# Tuning an antibody against a helix-hairpin-helix protein

The target is a helix-hairpin-helix DNA-binding motif class 1 domain-containing protein from Pseudomonadota.

Target sequence: MASTRERASTREKTSTTNKAPTKKTLKAVKVNQATWQELAQSLPGIGEKRARAIVDYRKKNGKFKKADDLLNIPGIGEKILREMKPYLKI

Starting antibody Fv, numbered sequentially along each chain: VH: EVQLVESGGGVVQPGGSLRLSCVASGFTFSKTAMNWVRQAPGKGLEWVAFVGYDGSKQYYAESVRGRFTISRDDSKNTVFLQMDSLRPEDTAIYYCAKQPDLDSDSDSDYYFEHWGQGTLVTVSS VL: QSALTQPASVSGSPGQSITISCTGTSSDNLEYAEFSWYRQHPGEAPKAIIFDDSKRPSGISNRFSGSKFGNTASLTISGLQAEDEADYYCAAFINIKRILFGGGTKVTVL

Backbone model:
Amino acid sequence: MASTRERASTREKTSTTNKAPTKKTLKAVKVNQATWQELAQSLPGIGEKRARAIVDYRKKNGKFKKADDLLNIPGIGEKILREMKPYLKI
Amino acid sequence: EVQLVESGGGVVQPGGSLRLSCVASGFTFSKTAMNWVRQAPGKGLEWVAFVGYDGSKQYYAESVRGRFTISRDDSKNTVFLQMDSLRPEDTAIYYCAKQPDLDSDSDSDYYFEHWGQGTLVTVSS
Amino acid sequence: QSALTQPASVSGSPGQSITISCTGTSSDNLEYAEFSWYRQHPGEAPKAIIFDDSKRPSGISNRFSGSKFGNTASLTISGLQAEDEADYYCAAFINIKRILFGGGTKVTVL
């Protein structure tokens, strides 16, 4: 129920194709170790741009220590963080 | 219709204090992040402060950190800006602005979707 | 410091297209930032006209278009009309904690 609702409300920024998330497999992901591809596939609301931003941020600034640290990532505001938080392993 | 009505501006001396209020209507306030943005006379826009939808997060521009406090009272649909240790450079029209709420279908909540008409704060001796 | 540079003024004749640039400095990496644009008529509050680099809020004419390339966002106003005469501000959300505004551009319709 929650994943279906989250999938229905999840949108990629500026996407020209709004395909059903058939390639998106929502699952818990280790945010400090995952590739940007794994992040984009695993986290609601996180497409390529935001996933690359996450990886670049942790390379520059070190590991995330808590979910709220992801608010430092462009495009990850309160809405996206709330939706993705259940899938974050930190 | 969305309305944001600021009040509490006025004239104060340097070192003084004011408290601004912004009363909101026409949207679900408890699901909406609120901001203050100011504009000095004849100048551009400057972001001042942010309060998250549930009040747990507050962020400030460096120019006001330690002097200004943003807060919200959801029972009154009101956001506040407590301004202490005011300086002449704080003279500005202060706008209350809302971001899209948590339930919106917006692709991004990173913009100021609606603005109030502002309240003038003048700091002078 | 204002980290976004806009031209101070841009002018055009009715029916023409104009473009306003908004460029970050090299010290701010805006690759992932989200840009928005606001129009302000004299004596009025700002009004959002573009968000997420290129999207229009409901009720905003498709004469307004936005784009981004590198550290530069652009606002284009096509079919220029007298009501477009206003100040225009870009904003960049670096993240939830850090929002930058440009210095503003006065648009004059000749």

All structures and outcomes here are computed predictions, not laboratory measurements.

## Round 1

Heavy-chain Tyr59Asn and Asp109Gly together are far inferior by the score to the starting design, our first reference. Tyr59 only grazes target Leu71, and Asp109 skims target Gly77 through Lys79. The variant cannot be placed reliably, and these faint contacts do not explain why.

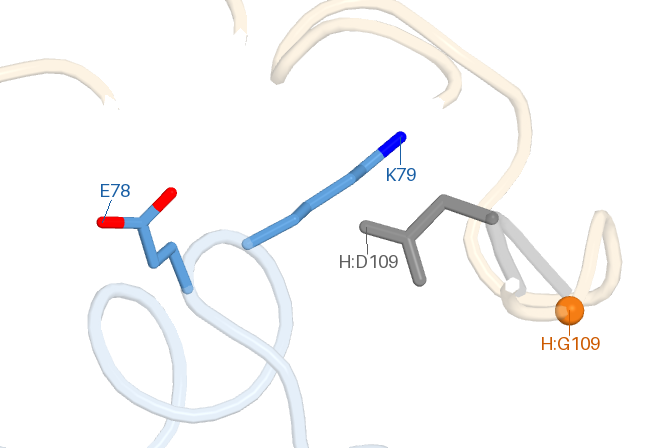
Heavy-chain Asp109Gly, with the old residue in gray, the new in orange, and target Glu78 and Lys79 in blue. Only one of the repeated predictions is pictured each time, with dashes for its possible hydrogen bonds; the description keeps to bonds found in a majority of the models.

## Round 2

With heavy-chain Tyr53Arg and Leu102Pro, the modelled interface deteriorates sharply. Both original residues rest against target Glu78, and Leu102 also reaches target Lys79 and Arg82. No dependable pose emerges. Proline may distort the CDR-H3 loop, but either mutation could be responsible.

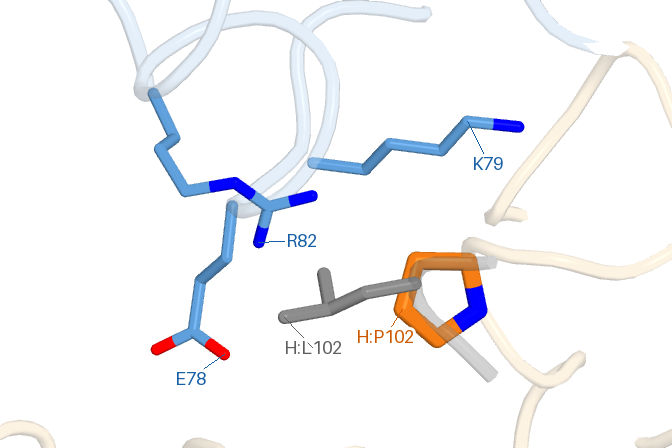
Heavy-chain Leu102Pro beside target Glu78, Lys79 and Arg82.

## Round 3

Pairing heavy-chain Tyr110Arg with light-chain Ala33Arg proves far inferior. Tyr110 lies over target Gly75 and Gly77 and hydrogen-bonds to the backbone between them, while Ala33 brushes target Lys49 and Pro74. The variant's position is uncertain; added positive charge may suit this basic surface poorly.

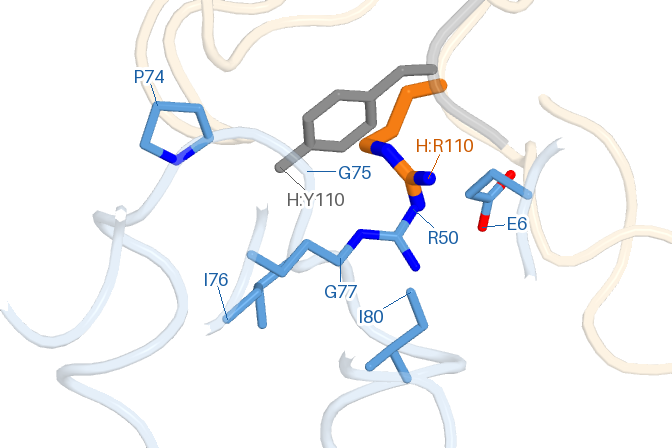
Heavy-chain Tyr110Arg near target Arg50 and Pro74 through Gly77.

## Round 4

Heavy-chain Tyr110Phe with light-chain Asn95Leu leaves the score about level. Their hydrogen bonds to the backbone of target Ile76 and Asn72, respectively, disappear, but both replacements touch more of that loop. Packing may compensate for the lost bonds.

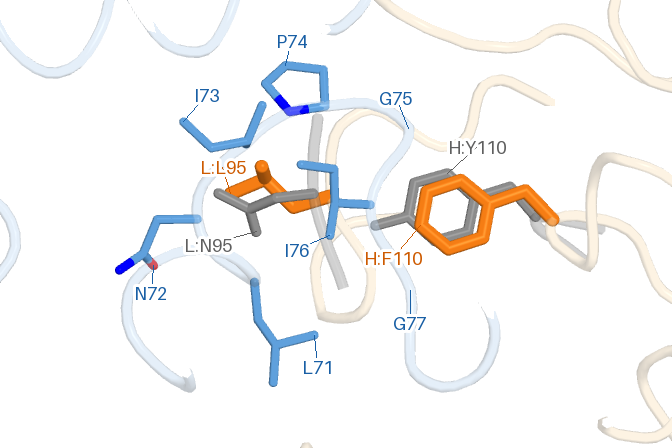
Heavy-chain Tyr110Phe and light-chain Asn95Leu along target Leu71 through Gly77.

## Round 5

Heavy-chain Asp109Glu alone makes little difference to the score. Where aspartate hardly reaches, the longer glutamate hydrogen-bonds to the target backbone from Gly77 through Ile80. The contacts do not explain why this brings no gain, and the reference stands.

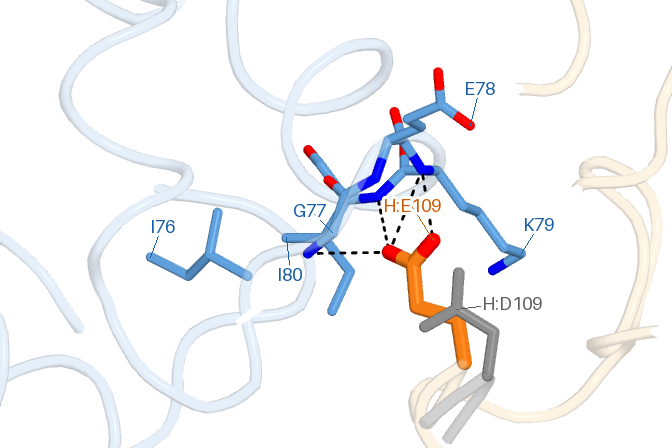
Heavy-chain Asp109Glu beside target Ile76 through Ile80.

## Round 6

Light-chain Glu34Arg and Asn95Arg make the modelled interface deteriorate severely. In the reference, Glu34 forms a salt bridge with target Arg50, and Asn95 bonds to the backbone of target Asn72. The variant has no trustworthy pose. Reversing the charge opposite Arg50 is a plausible cause, though not tested alone.

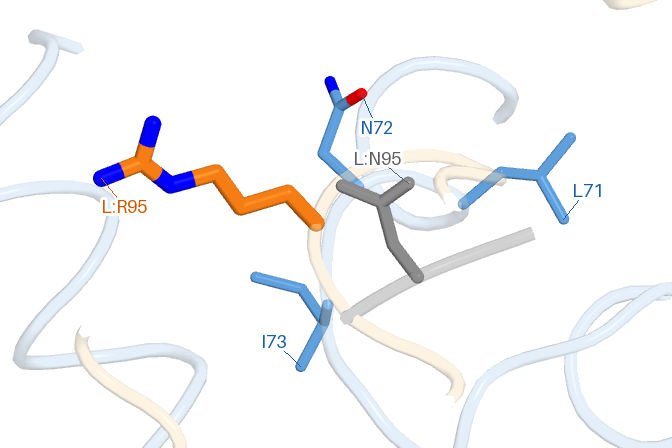
Light-chain Asn95Arg, laid onto the reference pose, near target Leu71, Asn72 and Ile73.

## Round 7

Heavy-chain Leu102Tyr plus Ser104Arg is inferior by the score. The pose shifts, and tyrosine gains a backbone hydrogen bond with target Lys79 but gives up leucine's packing against target Glu78 and Arg82. Arginine loses serine's backbone bond to that lysine and finds no lasting partner.

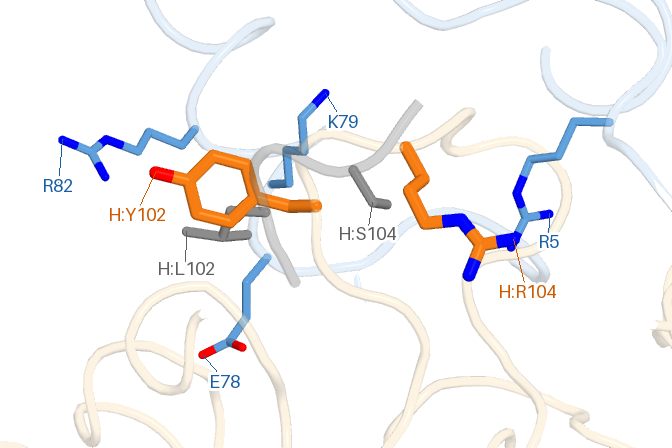
Heavy-chain Leu102Tyr and Ser104Arg with target Glu78, Lys79 and Arg82.

## Round 8

After light-chain Tyr32Gly, the modelled interface deteriorates greatly. This CDR-L1 tyrosine nestles against target Lys49, Arg52, Ala53 and Pro74 and hydrogen-bonds to target Asp56. Glycine keeps almost none of this, and the salt bridge from light-chain Asp53 to target Lys49 also goes. The ring appears to anchor this region.

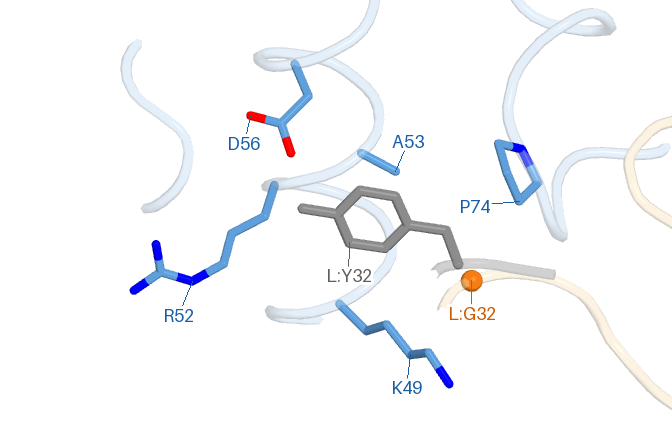
Light-chain Tyr32Gly facing target Lys49, Arg52, Ala53, Asp56 and Pro74.

## Round 9

Combining heavy-chain Gly52Phe with light-chain Tyr32Phe is far inferior, with no reliable placement. Gly52 sits just within reach of target Glu78, where a ring may not fit, and Phe32 lacks the hydroxyl that bonds to target Asp56. Their effects cannot be separated.

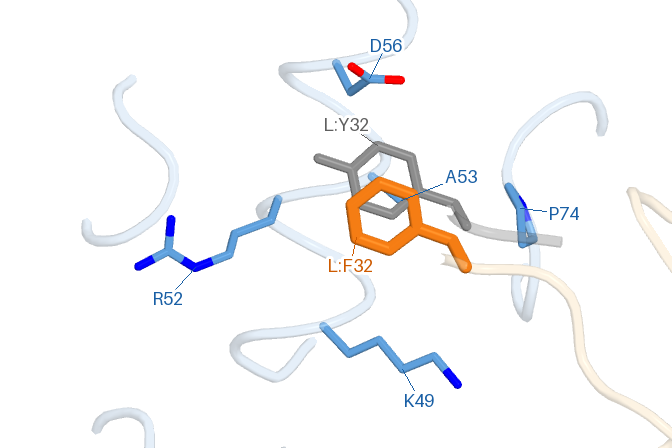
Light-chain Tyr32Phe among target Lys49, Arg52, Ala53, Asp56 and Pro74.

## Round 10

On its own, heavy-chain Leu102Arg is inferior by the score. Leucine's packing against target Glu78, Lys79 and Arg82 gives way to a positive charge near Arg82. Although charged, these residues have hydrocarbon stems that probably favor a nonpolar neighbor.

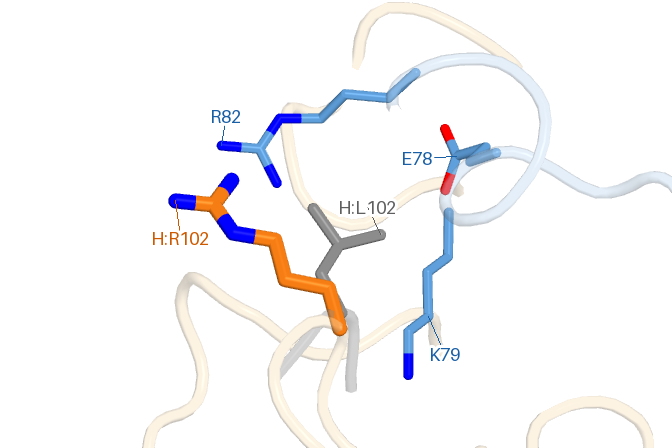
Heavy-chain Leu102Arg opposite target Glu78, Lys79 and Arg82.

## Round 11

With heavy-chain Lys57Arg, the modelled interface improves, and this design becomes the reference. The CDR-H2 arginine keeps lysine's salt bridge to target Asp68 and contact with target Leu71, while adding a bridge to target Glu78. Its broader charged group likely helps it span both acids.

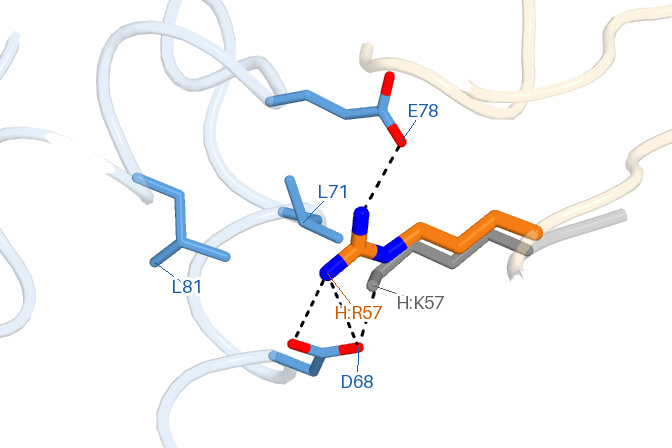
Heavy-chain Lys57Arg with target Asp68, Leu71 and Glu78.

## Round 12

Heavy-chain Asp109Glu and Tyr110His together are superior by the score, and both carry forward. Asp109 here bonds only to the backbone of target Lys79; glutamate spans target Gly77 through Ile80, at a helix start, where negative charge is generally welcome. Histidine retains only tyrosine's contact with target Gly75. Since Asp109Glu was neutral earlier, the gain may depend on heavy-chain His110 or Arg57.

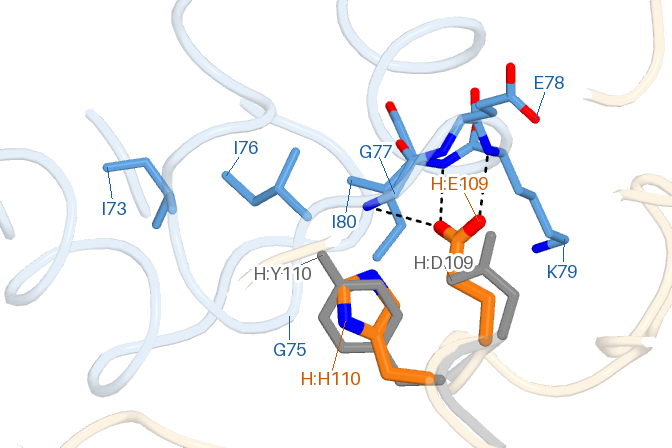
Heavy-chain Asp109Glu and Tyr110His along target Gly75 through Ile80.

## Round 13

Heavy-chain Asp107Phe with His110Glu improves the modelled interface, giving a new reference with a shifted pose. Asp107 bridges to target Lys79 but sits near the like-charged target Glu83. Phenylalanine instead packs against both, plus target Pro44, Gly45 and Ile80. Glu110 adds a hydrogen bond to the backbone of target Gly75. Either mutation, or both, could account for the gain.

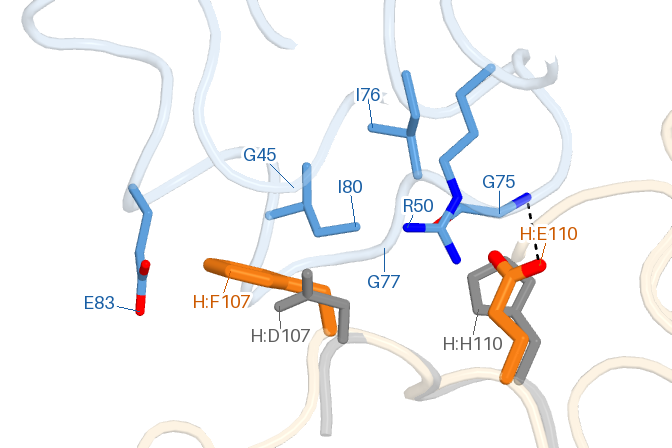
Heavy-chain Asp107Phe and His110Glu near target Gly45, Arg50, Gly75, Ile80 and Glu83.

## Round 14

Heavy-chain Tyr53Phe and Ser108Asn leave the score essentially unchanged, and neither is kept. Phe53 preserves the packing and backbone hydrogen bond with target Glu78, suggesting the hydroxyl is dispensable. Position 108 only brushes target Arg50 either way.

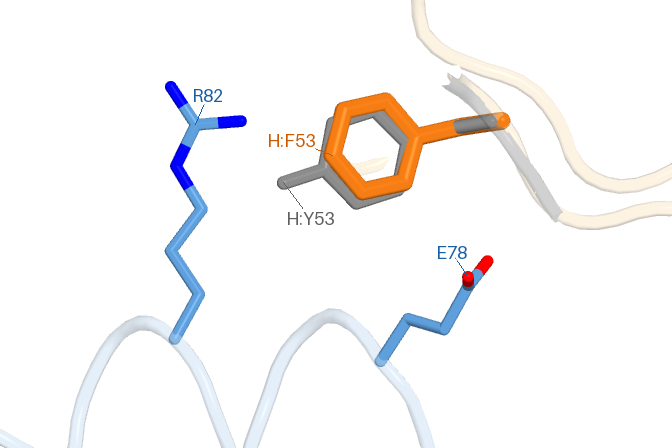
Heavy-chain Tyr53Phe beside target Glu78 and Arg82.

## Round 15

Under heavy-chain Glu109Asp and light-chain Tyr32Arg, the modelled interface deteriorates. The pose moves, and the shorter aspartate holds only target Lys79. Arg32 forms a salt bridge with target Asp56 but loses the ring's contact with target Lys49. The new bridge apparently cannot offset the combined losses.

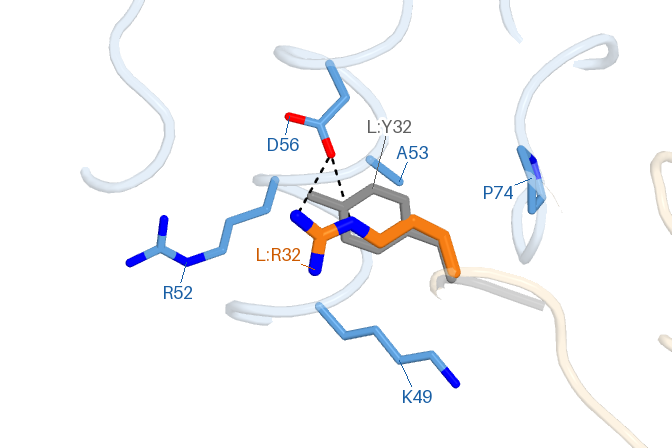
Light-chain Tyr32Arg with target Lys49, Arg52, Ala53, Asp56 and Pro74.

## The resulting design

The best design comes from round 13 and is far superior to the start by the score. It carries heavy-chain Lys57Arg, Asp107Phe, Asp109Glu and Tyr110Glu.

Final sequence: VH: EVQLVESGGGVVQPGGSLRLSCVASGFTFSKTAMNWVRQAPGKGLEWVAFVGYDGSRQYYAESVRGRFTISRDDSKNTVFLQMDSLRPEDTAIYYCAKQPDLDSDSFSEEYFEHWGQGTLVTVSS VL: QSALTQPASVSGSPGQSITISCTGTSSDNLEYAEFSWYRQHPGEAPKAIIFDDSKRPSGISNRFSGSKFGNTASLTISGLQAEDEADYYCAAFINIKRILFGGGTKVTVL

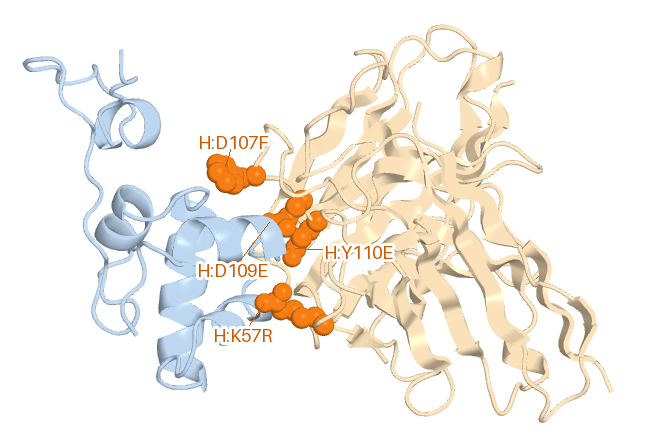
The final complex, with the target pale blue, the antibody pale orange and the changed side chains as orange spheres.

## What this target wants

On the light chain, the predictions favor tyrosine at 32 against the target helix bearing Lys49 and Asp56, supported by acids at 34 and 53 facing target Arg50 and Lys49.

On the heavy chain, they favor arginine at 57 between target Asp68 and Glu78, and leucine at 102 against target Lys79 and Arg82. They also favor phenylalanine at 107 near target Ile80, and glutamates at 109 and 110 reaching the target backbone, though these gains appear only in paired mutations.

The predictions argue against stripping the side chain from light-chain 32 or placing positive charge at heavy-chain 102. More tentatively, they discourage arginine near target Lys49 and Arg50, proline at heavy-chain 102, and bulk at heavy-chain 52.